The surface this nanobody covers is a mostly helical patch on a phospholipase from Actinomycetota, where nonpolar side chains lie among charged and polar ones.

Target sequence: MRRLAASIFAITLLAHLPATRVIATSSITDHSATTPTSASRAVVDGLVFATPLNQFRAARSRAKRTHRWLITTTDGCSAPLVGSSGQSFNFRVACERHDLAYANYSALSRLSLGVDWNPELRAAVDNQFQRDLQESCIRRRHSERLRCDAWTVVFFHAVRIAAGP

Starting nanobody: QVQLQESGGGLVQAGGSLRLSCAASGTNISLSALGWYRQAPGKERELVASINTFRNTNYADSVKGRFTISRDNAKNTVYLQMNSLKPEDTAVYYCAVVEPGLGARPGIGEYWGQGTQVTVSS

The two are predicted to dock like this:
Amino acid sequence: MRRLAASIFAITLLAHLPATRVIATSSITDHSATTPTSASRAVVDGLVFATPLNQFRAARSRAKRTHRWLITTTDGCSAPLVGSSGQSFNFRVACERHDLAYANYSALSRLSLGVDWNPELRAAVDNQFQRDLQESCIRRRHSERLRCDAWTVVFFHAVRIAAGP
Amino acid sequence: QVQLQESGGGLVQAGGSLRLSCAASGTNISLSALGWYRQAPGKERELVASINTFRNTNYADSVKGRFTISRDNAKNTVYLQMNSLKPEDTAVYYCAVVEPGLGARPGIGEYWGQGTQVTVSS
């Protein structure tokens, strides 16, 4: 059974940051780029909730360049047997955003940086995913539209089954 | 065996209203994507309105603001409320139900009603 990238393993990268050593040498401008702060939630909120889906990949790349702490690794959410895309749907970008939200909110929460990764925030993230799935279907041909819509429920339920708060 | 029974079509004057119903049997629509298509003589079948499991809707530009799709999962029924009807809305209207997952493939979990005629006179 495939697992969503909501797993905790990405967080060990942040736990190994030598923040104290970086601050001591040349880090006045560089330190905030490699280490998250209490202001980091706003960056994640912007990417997850305020960025149009069709602009997400570009916004993620820009944010990663200036916020090196941002976790952008993704294994994509996948339906059994079909992955994140098929004949009538392509949910790859929606899945990438969802993975980014889970990874970064859980990391910021563990670091006590102004995020409580709890069922309410998870529901907000999952509701955004639901909207992203619909957006991915809205421009498909008439013959594919209902099939695309029918697949959205599979992907949404898959993230609801995945581990999380 | 899945059956979709449309009803509520008929003859109506321009500016009038009709409510189409599609009652499903042999499948539970609660997790299905639902839609109404129409086909006028000599034209290709077009998607008029769709509603997904989460009740997100989409409409053809020609019917936005005039037509409303809805679902009643308890009655296993999908509806199309058609207001401010125009002669251009004259067509056979078909409901469609597509089951989620592997059933969301042509010929497997995609079902169509027999169609109901809507005729809008001027």

Numbering runs sequentially along each chain and follows no antibody scheme. All structures and binding outcomes here are computed predictions, and none has been measured.

At the start, the binder's CDR2 loop lies against the target's Gln130, Gln134 and Val153, its framework meets His142, and CDR3 reaches Arg147 and Ala150. Each candidate mutates the incumbent, the best design so far, and is compared with it.

## Candidate 1: positions 104 and 106

In CDR3, Ala104 goes to Glu and Pro106 to Leu. The alanine grazes the target's Arg147, Ala150 and Trp151, while the proline rests on Arg147. The candidate ranks far worse. No reliable binding pose emerges, so the cause is unclear.

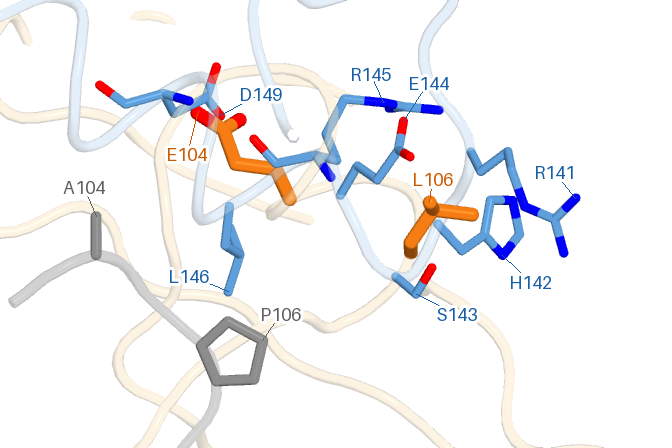
Ala104 to Glu and Pro106 to Leu, overlaid on the earlier pose with target residues Arg141 to Leu146, showing old side chains in gray, new in orange and the target's in blue. These views use one predicted model apiece and draw its polar contacts as dashes; the text follows the consensus of the predictions, so the two can differ.

## Candidate 2: position 52

Asn52 in CDR2, which lightly touches the target's Asp149 and Thr152, becomes Ser. The predicted effect is negative. Serine only brushes the target's Gln134, and such faint contacts explain little.

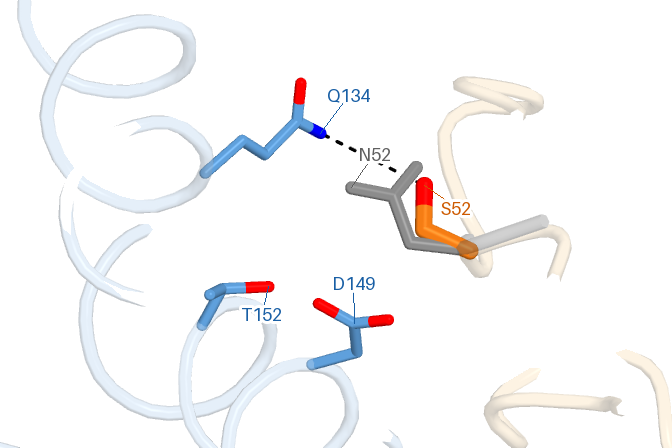
Asn52 to Ser, with target Gln134, Asp149 and Thr152.

## Candidate 3: positions 56 and 101

Asn56 to Met changes a CDR2 residue lying against the target's Gln134; Gly101 to Ile changes a CDR3 residue skimming Ala150, Trp151 and Val154. The pair scores below the incumbent. Methionine spreads across the target's Gln130, Arg131 and Gln134, while isoleucine just grazes Trp151. A nonpolar chain may suit that polar patch poorly, or the loop may need glycine's flexibility.

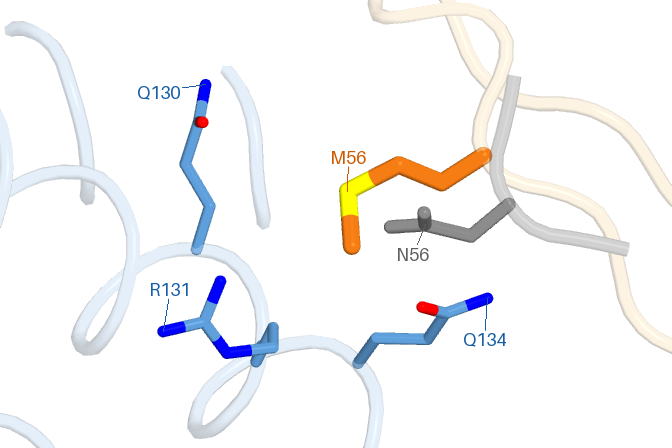
Asn56 to Met, with target Gln130, Arg131 and Gln134.

## Candidate 4: positions 102 and 106

Leu102, barely reaching the target's Trp151, becomes Arg, and Pro106, against Arg147, becomes Lys. This CDR3 variant ranks much worse and has no dependable pose. Added positive charge near the target's Arg147 could be unfavorable.

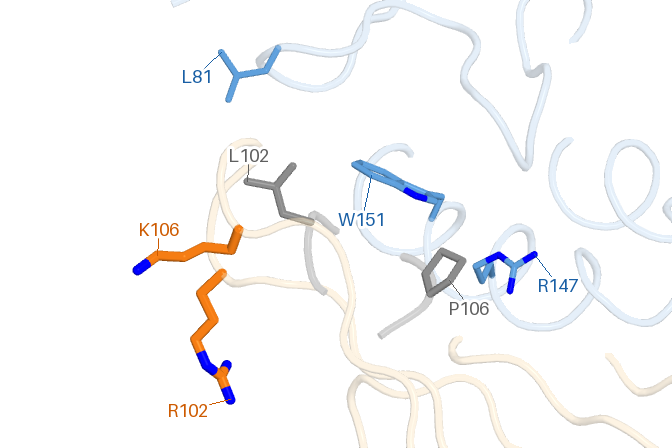
Leu102 to Arg and Pro106 to Lys, overlaid on the earlier pose with target Leu81, Arg147 and Trp151.

## Candidate 5: position 54

Phe54 to Tyr adds a hydroxyl to a CDR2 ring that lies against the target's Gln130, Val153 and Phe156. It is predicted to bind far more weakly. The ring keeps Val153 and Phe156 but loses Gln130, suggesting that the hydroxyl is poorly accommodated in this pose.

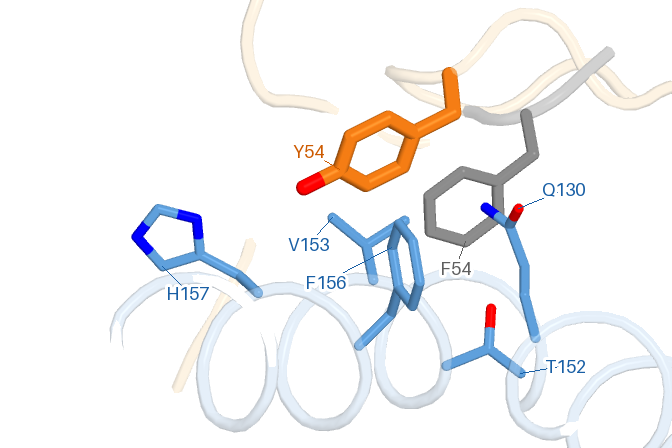
Phe54 to Tyr, with target Gln130, Val153 and Phe156.

## Candidate 6: positions 34 and 50

Leu34 in CDR1 becomes Ile, and Ser50 in CDR2 becomes Lys. Both original residues lightly touch the target's Leu146, and the serine also brushes Asp149. The candidate scores far below the incumbent, without a trustworthy pose. Lysine may be too long for this spot, though isoleucine could also be responsible.

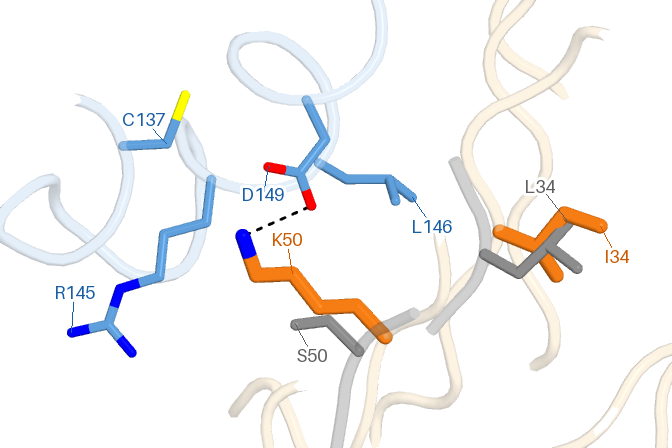
Leu34 to Ile and Ser50 to Lys, with target Arg145, Leu146 and Asp149.

## Candidate 7: positions 52 and 106

Asn52 to Ser is now paired with Pro106 to Leu. The asparagine skims the target's Asp149 and Thr152, and the proline sits on Arg147. The predicted effect is positive, and both mutations enter the incumbent.

The pose shifts. Ser52 settles against the target's Asp149, Leu106 reaches Ala79 and Val154, and the unchanged Leu102 now meets Val154 and His157. The binder's Leu47 loses its backbone hydrogen bond to the target's His142. New hydrophobic packing by CDR3 plausibly outweighs that loss. Since Ser52 alone ranks worse, the gain probably involves Leu106, which is never tested by itself.

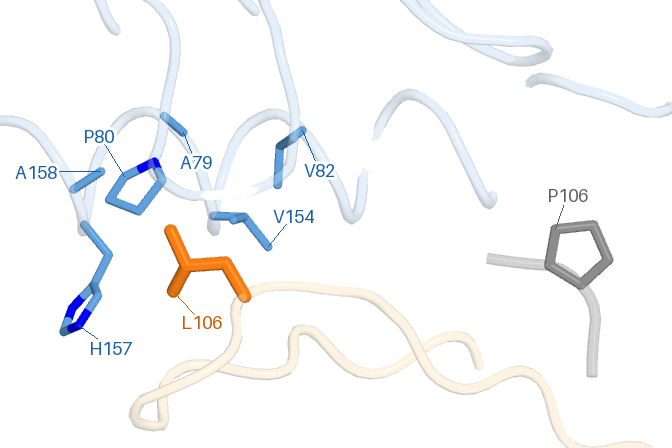
Pro106 to Leu, with the old binder overlaid on the new pose and target Ala79, Val154 and His157.

## Candidate 8: position 52

Ser52, against the target's Asp149, becomes Lys. The result ranks far worse and yields no credible pose. Although lysine could pair with aspartate, its length may outweigh the attraction.

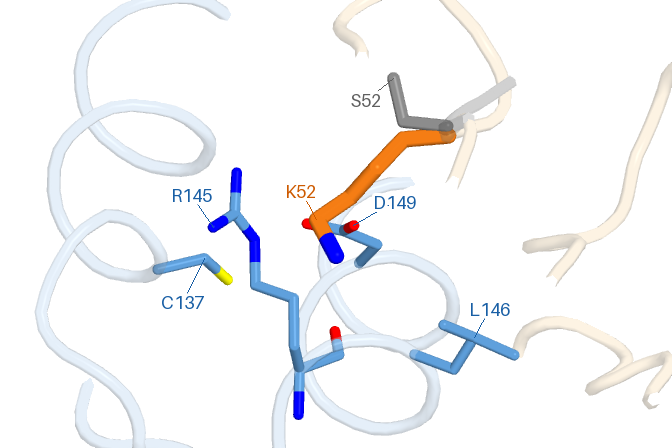
Ser52 to Lys, overlaid on the earlier pose with target Arg145, Leu146 and Asp149.

## Candidate 9: positions 54 and 58

In CDR2, Phe54 goes to Tyr and Asn58 to Asp. The phenylalanine now contacts the target's Gln130, Gln134 and Val153, and the asparagine lies against Arg145. This candidate is predicted to bind more tightly and becomes the incumbent.

Tyr54 keeps those contacts and hydrogen-bonds to Gln130. Asp58 forms a salt bridge with the target's Arg145 and a hydrogen bond with His142. The shifted pose may now accommodate the hydroxyl that was costly earlier, or the aspartate may supply the gain; the pairing leaves this open.

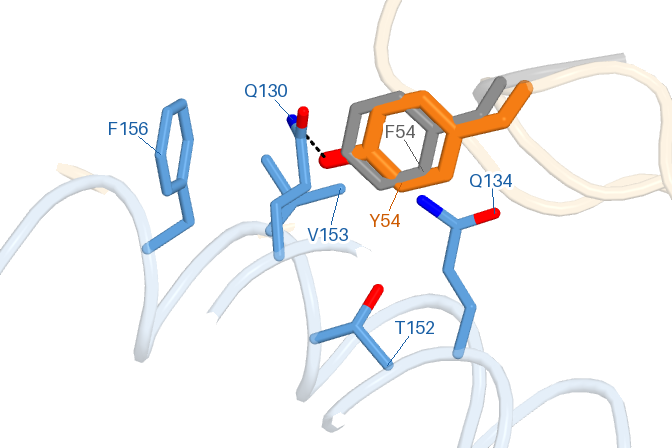
Phe54 to Tyr, with target Gln130, Gln134 and Val153.

## Candidate 10: positions 34 and 102

Leu34, grazing the target's Leu146, becomes Trp, while Leu102, against Val154 and His157, becomes Ile. The predicted effect is strongly negative. Both keep their contacts, although the binder's Glu110 no longer packs against the target's Arg147. That explains little; tryptophan may strain the nanobody's own fold.

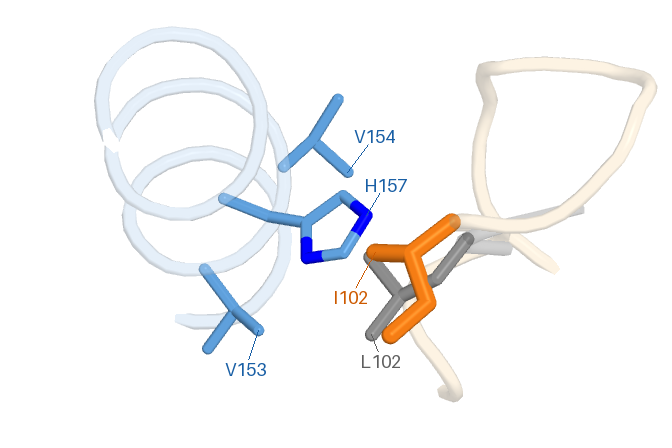
Leu102 to Ile, with target Val153, Val154 and His157.

## Candidate 11: positions 50 and 107

Ser50 to Tyr alters a contact with the target's Leu146, and Gly107 to Ala alters a CDR3 residue skimming Trp151 and Val154. The pair ranks much worse, with no reliable pose. Tyrosine may crowd the interface, or alanine may restrict a bend that glycine allows.

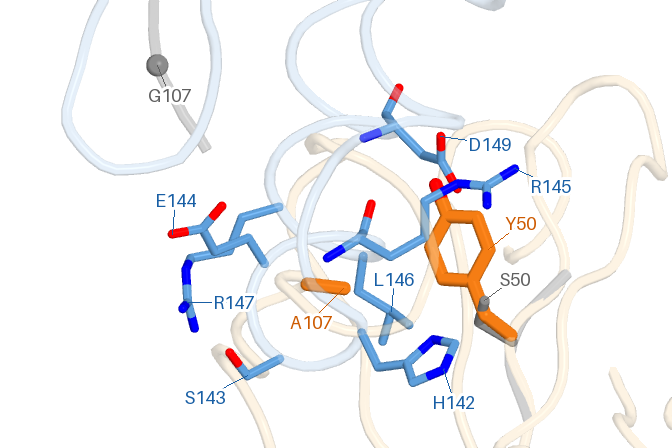
Ser50 to Tyr and Gly107 to Ala, overlaid on the earlier pose with target residues His142 to Arg147.

## Candidate 12: position 33

Ala33 in CDR1, nestled against the target's Leu146, Asp149 and Ala150, becomes Trp. It scores far below the incumbent, and no convincing pose is found. A space that fits a methyl group probably cannot hold an indole ring.

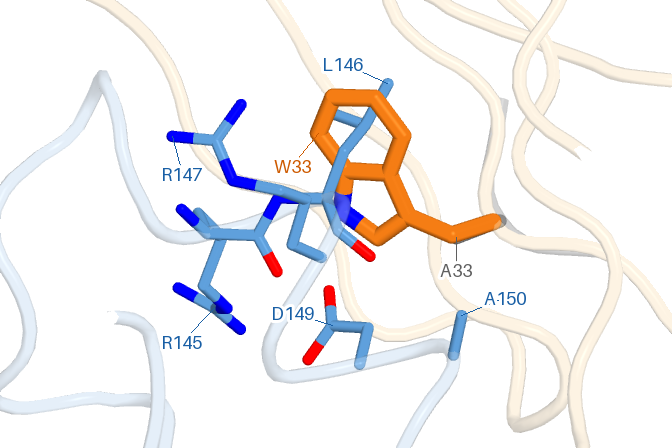
Ala33 to Trp, overlaid on the earlier pose with target Leu146, Asp149 and Ala150.

## Candidate 13: positions 52 and 107

Ser52, beside the target's Asp149, returns to Asn, and Gly107, near Trp151 and Val154, becomes Ala. Predicted binding is far weaker, and the pose is uncertain. Both candidates carrying Ala107 fare this way, which casts suspicion on it without isolating it.

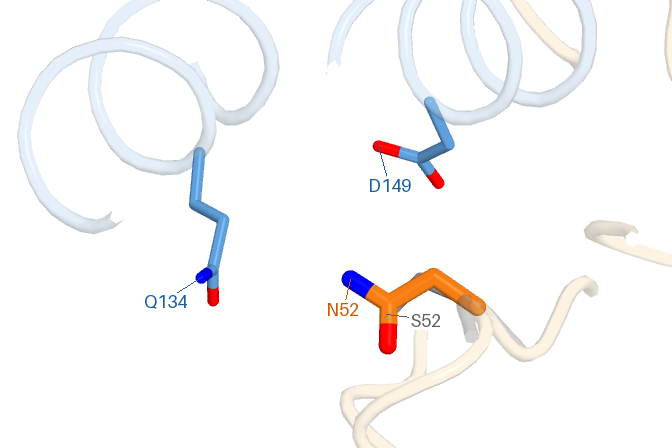
Ser52 to Asn and Gly107 to Ala, overlaid on the earlier pose with target Gln134 and Asp149.

## Candidate 14: position 102

Leu102 to Glu puts a charge where leucine meets the target's Val154 and His157. The candidate ranks far worse. Glutamate makes no lasting target contact, and the binder's Leu106 also loses Val154. The two leucines seem to work as one hydrophobic patch.

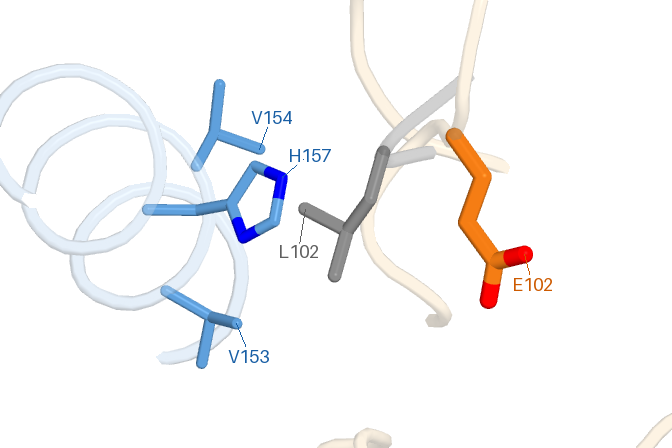
Leu102 to Glu, with target Val153, Val154 and His157.

## Candidate 15: positions 50 and 102

Ser50, on the target's Leu146, becomes Asn; Leu102, on Val154 and His157, becomes Ser. The predicted effect is large and negative. Asn50 keeps Leu146, but Ser102 finds no stable partner. The binder also loses Ser52's contact with Asp149 and Asp58's hydrogen bond to His142. Given the glutamate result, removing leucine is a likely contributor.

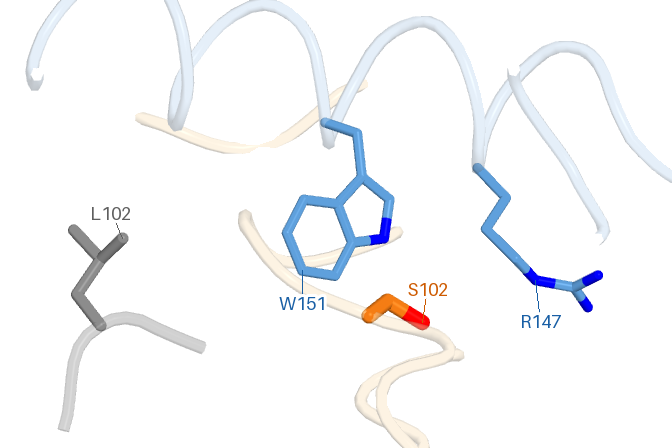
Leu102 to Ser, with the old binder overlaid on the new pose and target Arg147 and Trp151.

## Candidate 16: position 106

Leu106, currently against the target's Leu81 and Val154, becomes Trp. It ranks about level with the incumbent, which keeps leucine. The ring covers the target's Ala79, Pro80, Val154, His157, Ala158 and Ile161. There appears to be room here, but broader contact brings no predicted gain.

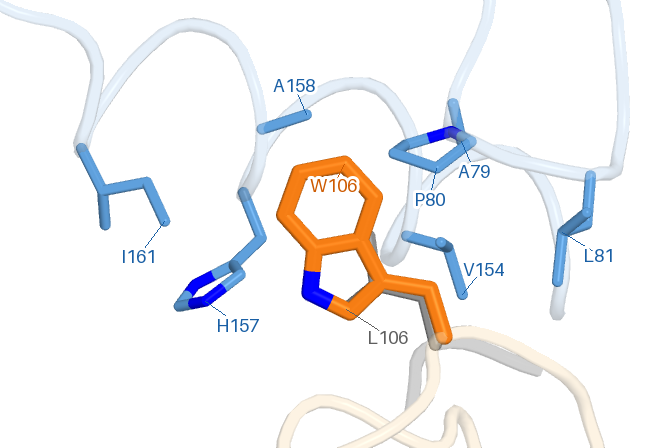
Leu106 to Trp, with target Ala79, Pro80, Val154, His157, Ala158 and Ile161.

## Candidate 17: position 52

Ser52, in contact with the target's Asp149, becomes Arg. The candidate is predicted to bind more weakly. Arginine forms a salt bridge with Asp149 and a hydrogen bond to the target's Gln134 backbone. However, the binder's Asn56 and Asp58 lose their hydrogen bonds to Gln134 and His142, respectively. The long side chain seems to disturb its neighbors more than it helps.

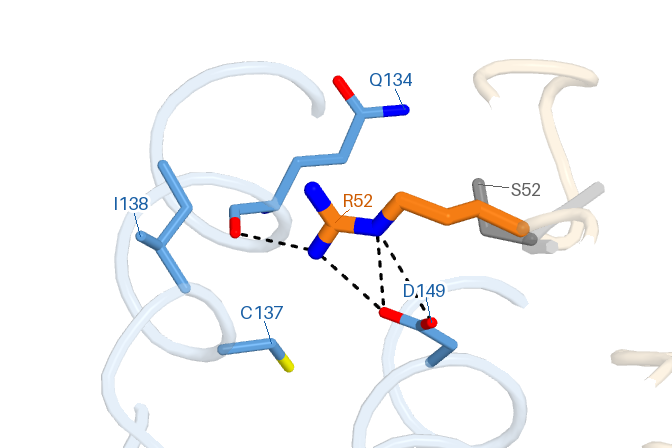
Ser52 to Arg, with target Gln134, Cys137, Ile138 and Asp149.

## Candidate 18: position 53

Thr53 in CDR2, resting on the target's Val153, becomes Ala. It scores above the incumbent and replaces it. Alanine hardly touches Val153, but the binder's framework residues Leu47 and Ala60 gain backbone hydrogen bonds to the target's His142, and Leu47 also meets Leu146. Trimming the side chain may let the whole nanobody seat more closely.

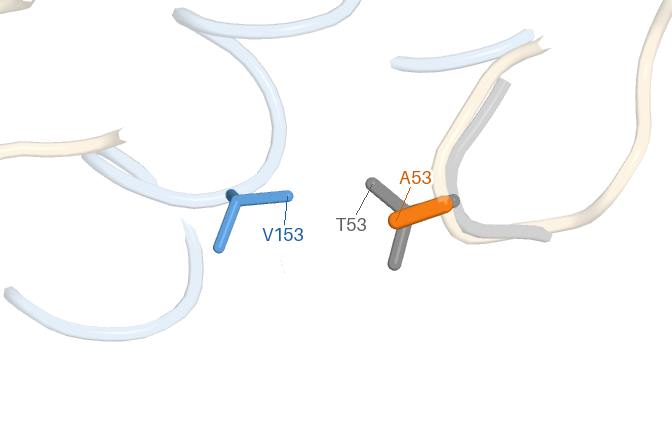
Thr53 to Ala, with target Val153.

## The resulting design

Candidate 18 is the best overall. It carries Asn52 to Ser, Thr53 to Ala, Phe54 to Tyr, Asn58 to Asp and Pro106 to Leu, and ranks far better than the start, with a confidently predicted interface.

Final nanobody: QVQLQESGGGLVQAGGSLRLSCAASGTNISLSALGWYRQAPGKERELVASISAYRNTDYADSVKGRFTISRDNAKNTVYLQMNSLKPEDTAVYYCAVVEPGLGARLGIGEYWGQGTQVTVSS

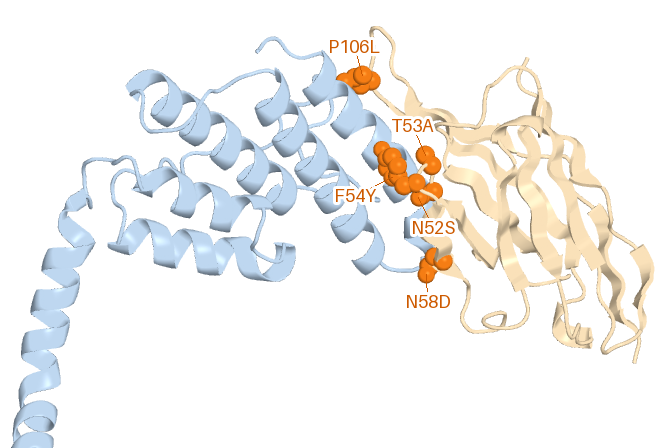
The final complex, with the target in pale blue, the binder in pale orange and side chains that differ from the start as orange spheres.

## What this target wants

The predictions favor a close fit around the target's Leu146, Asp149 and Ala150, with small binder residues at 33, 50 and 52 and nonpolar support from Tyr37, Leu47 and Val98. Alanine is preferred to threonine at 53. In CDR3, they favor leucine at 102 against the target's Val154 and His157, and a hydrophobic side chain at 106, where leucine and tryptophan do about equally well.

Polar contacts complete the modelled interface. The binder's Tyr54 and Asn56 hydrogen-bond to the target's Gln130 and Gln134, respectively, Asp58 pairs with Arg145, Glu110 pairs with Arg147, and the framework engages His142.

The predictions discourage bulk at 33, long positive side chains at 52 and polar replacements at 102. On the weaker evidence of paired mutations, they also favor keeping Leu34, Ser50 and Gly107. Context matters throughout: Ser52 and Tyr54 each rank worse alone in the starting design, yet both belong to the best one.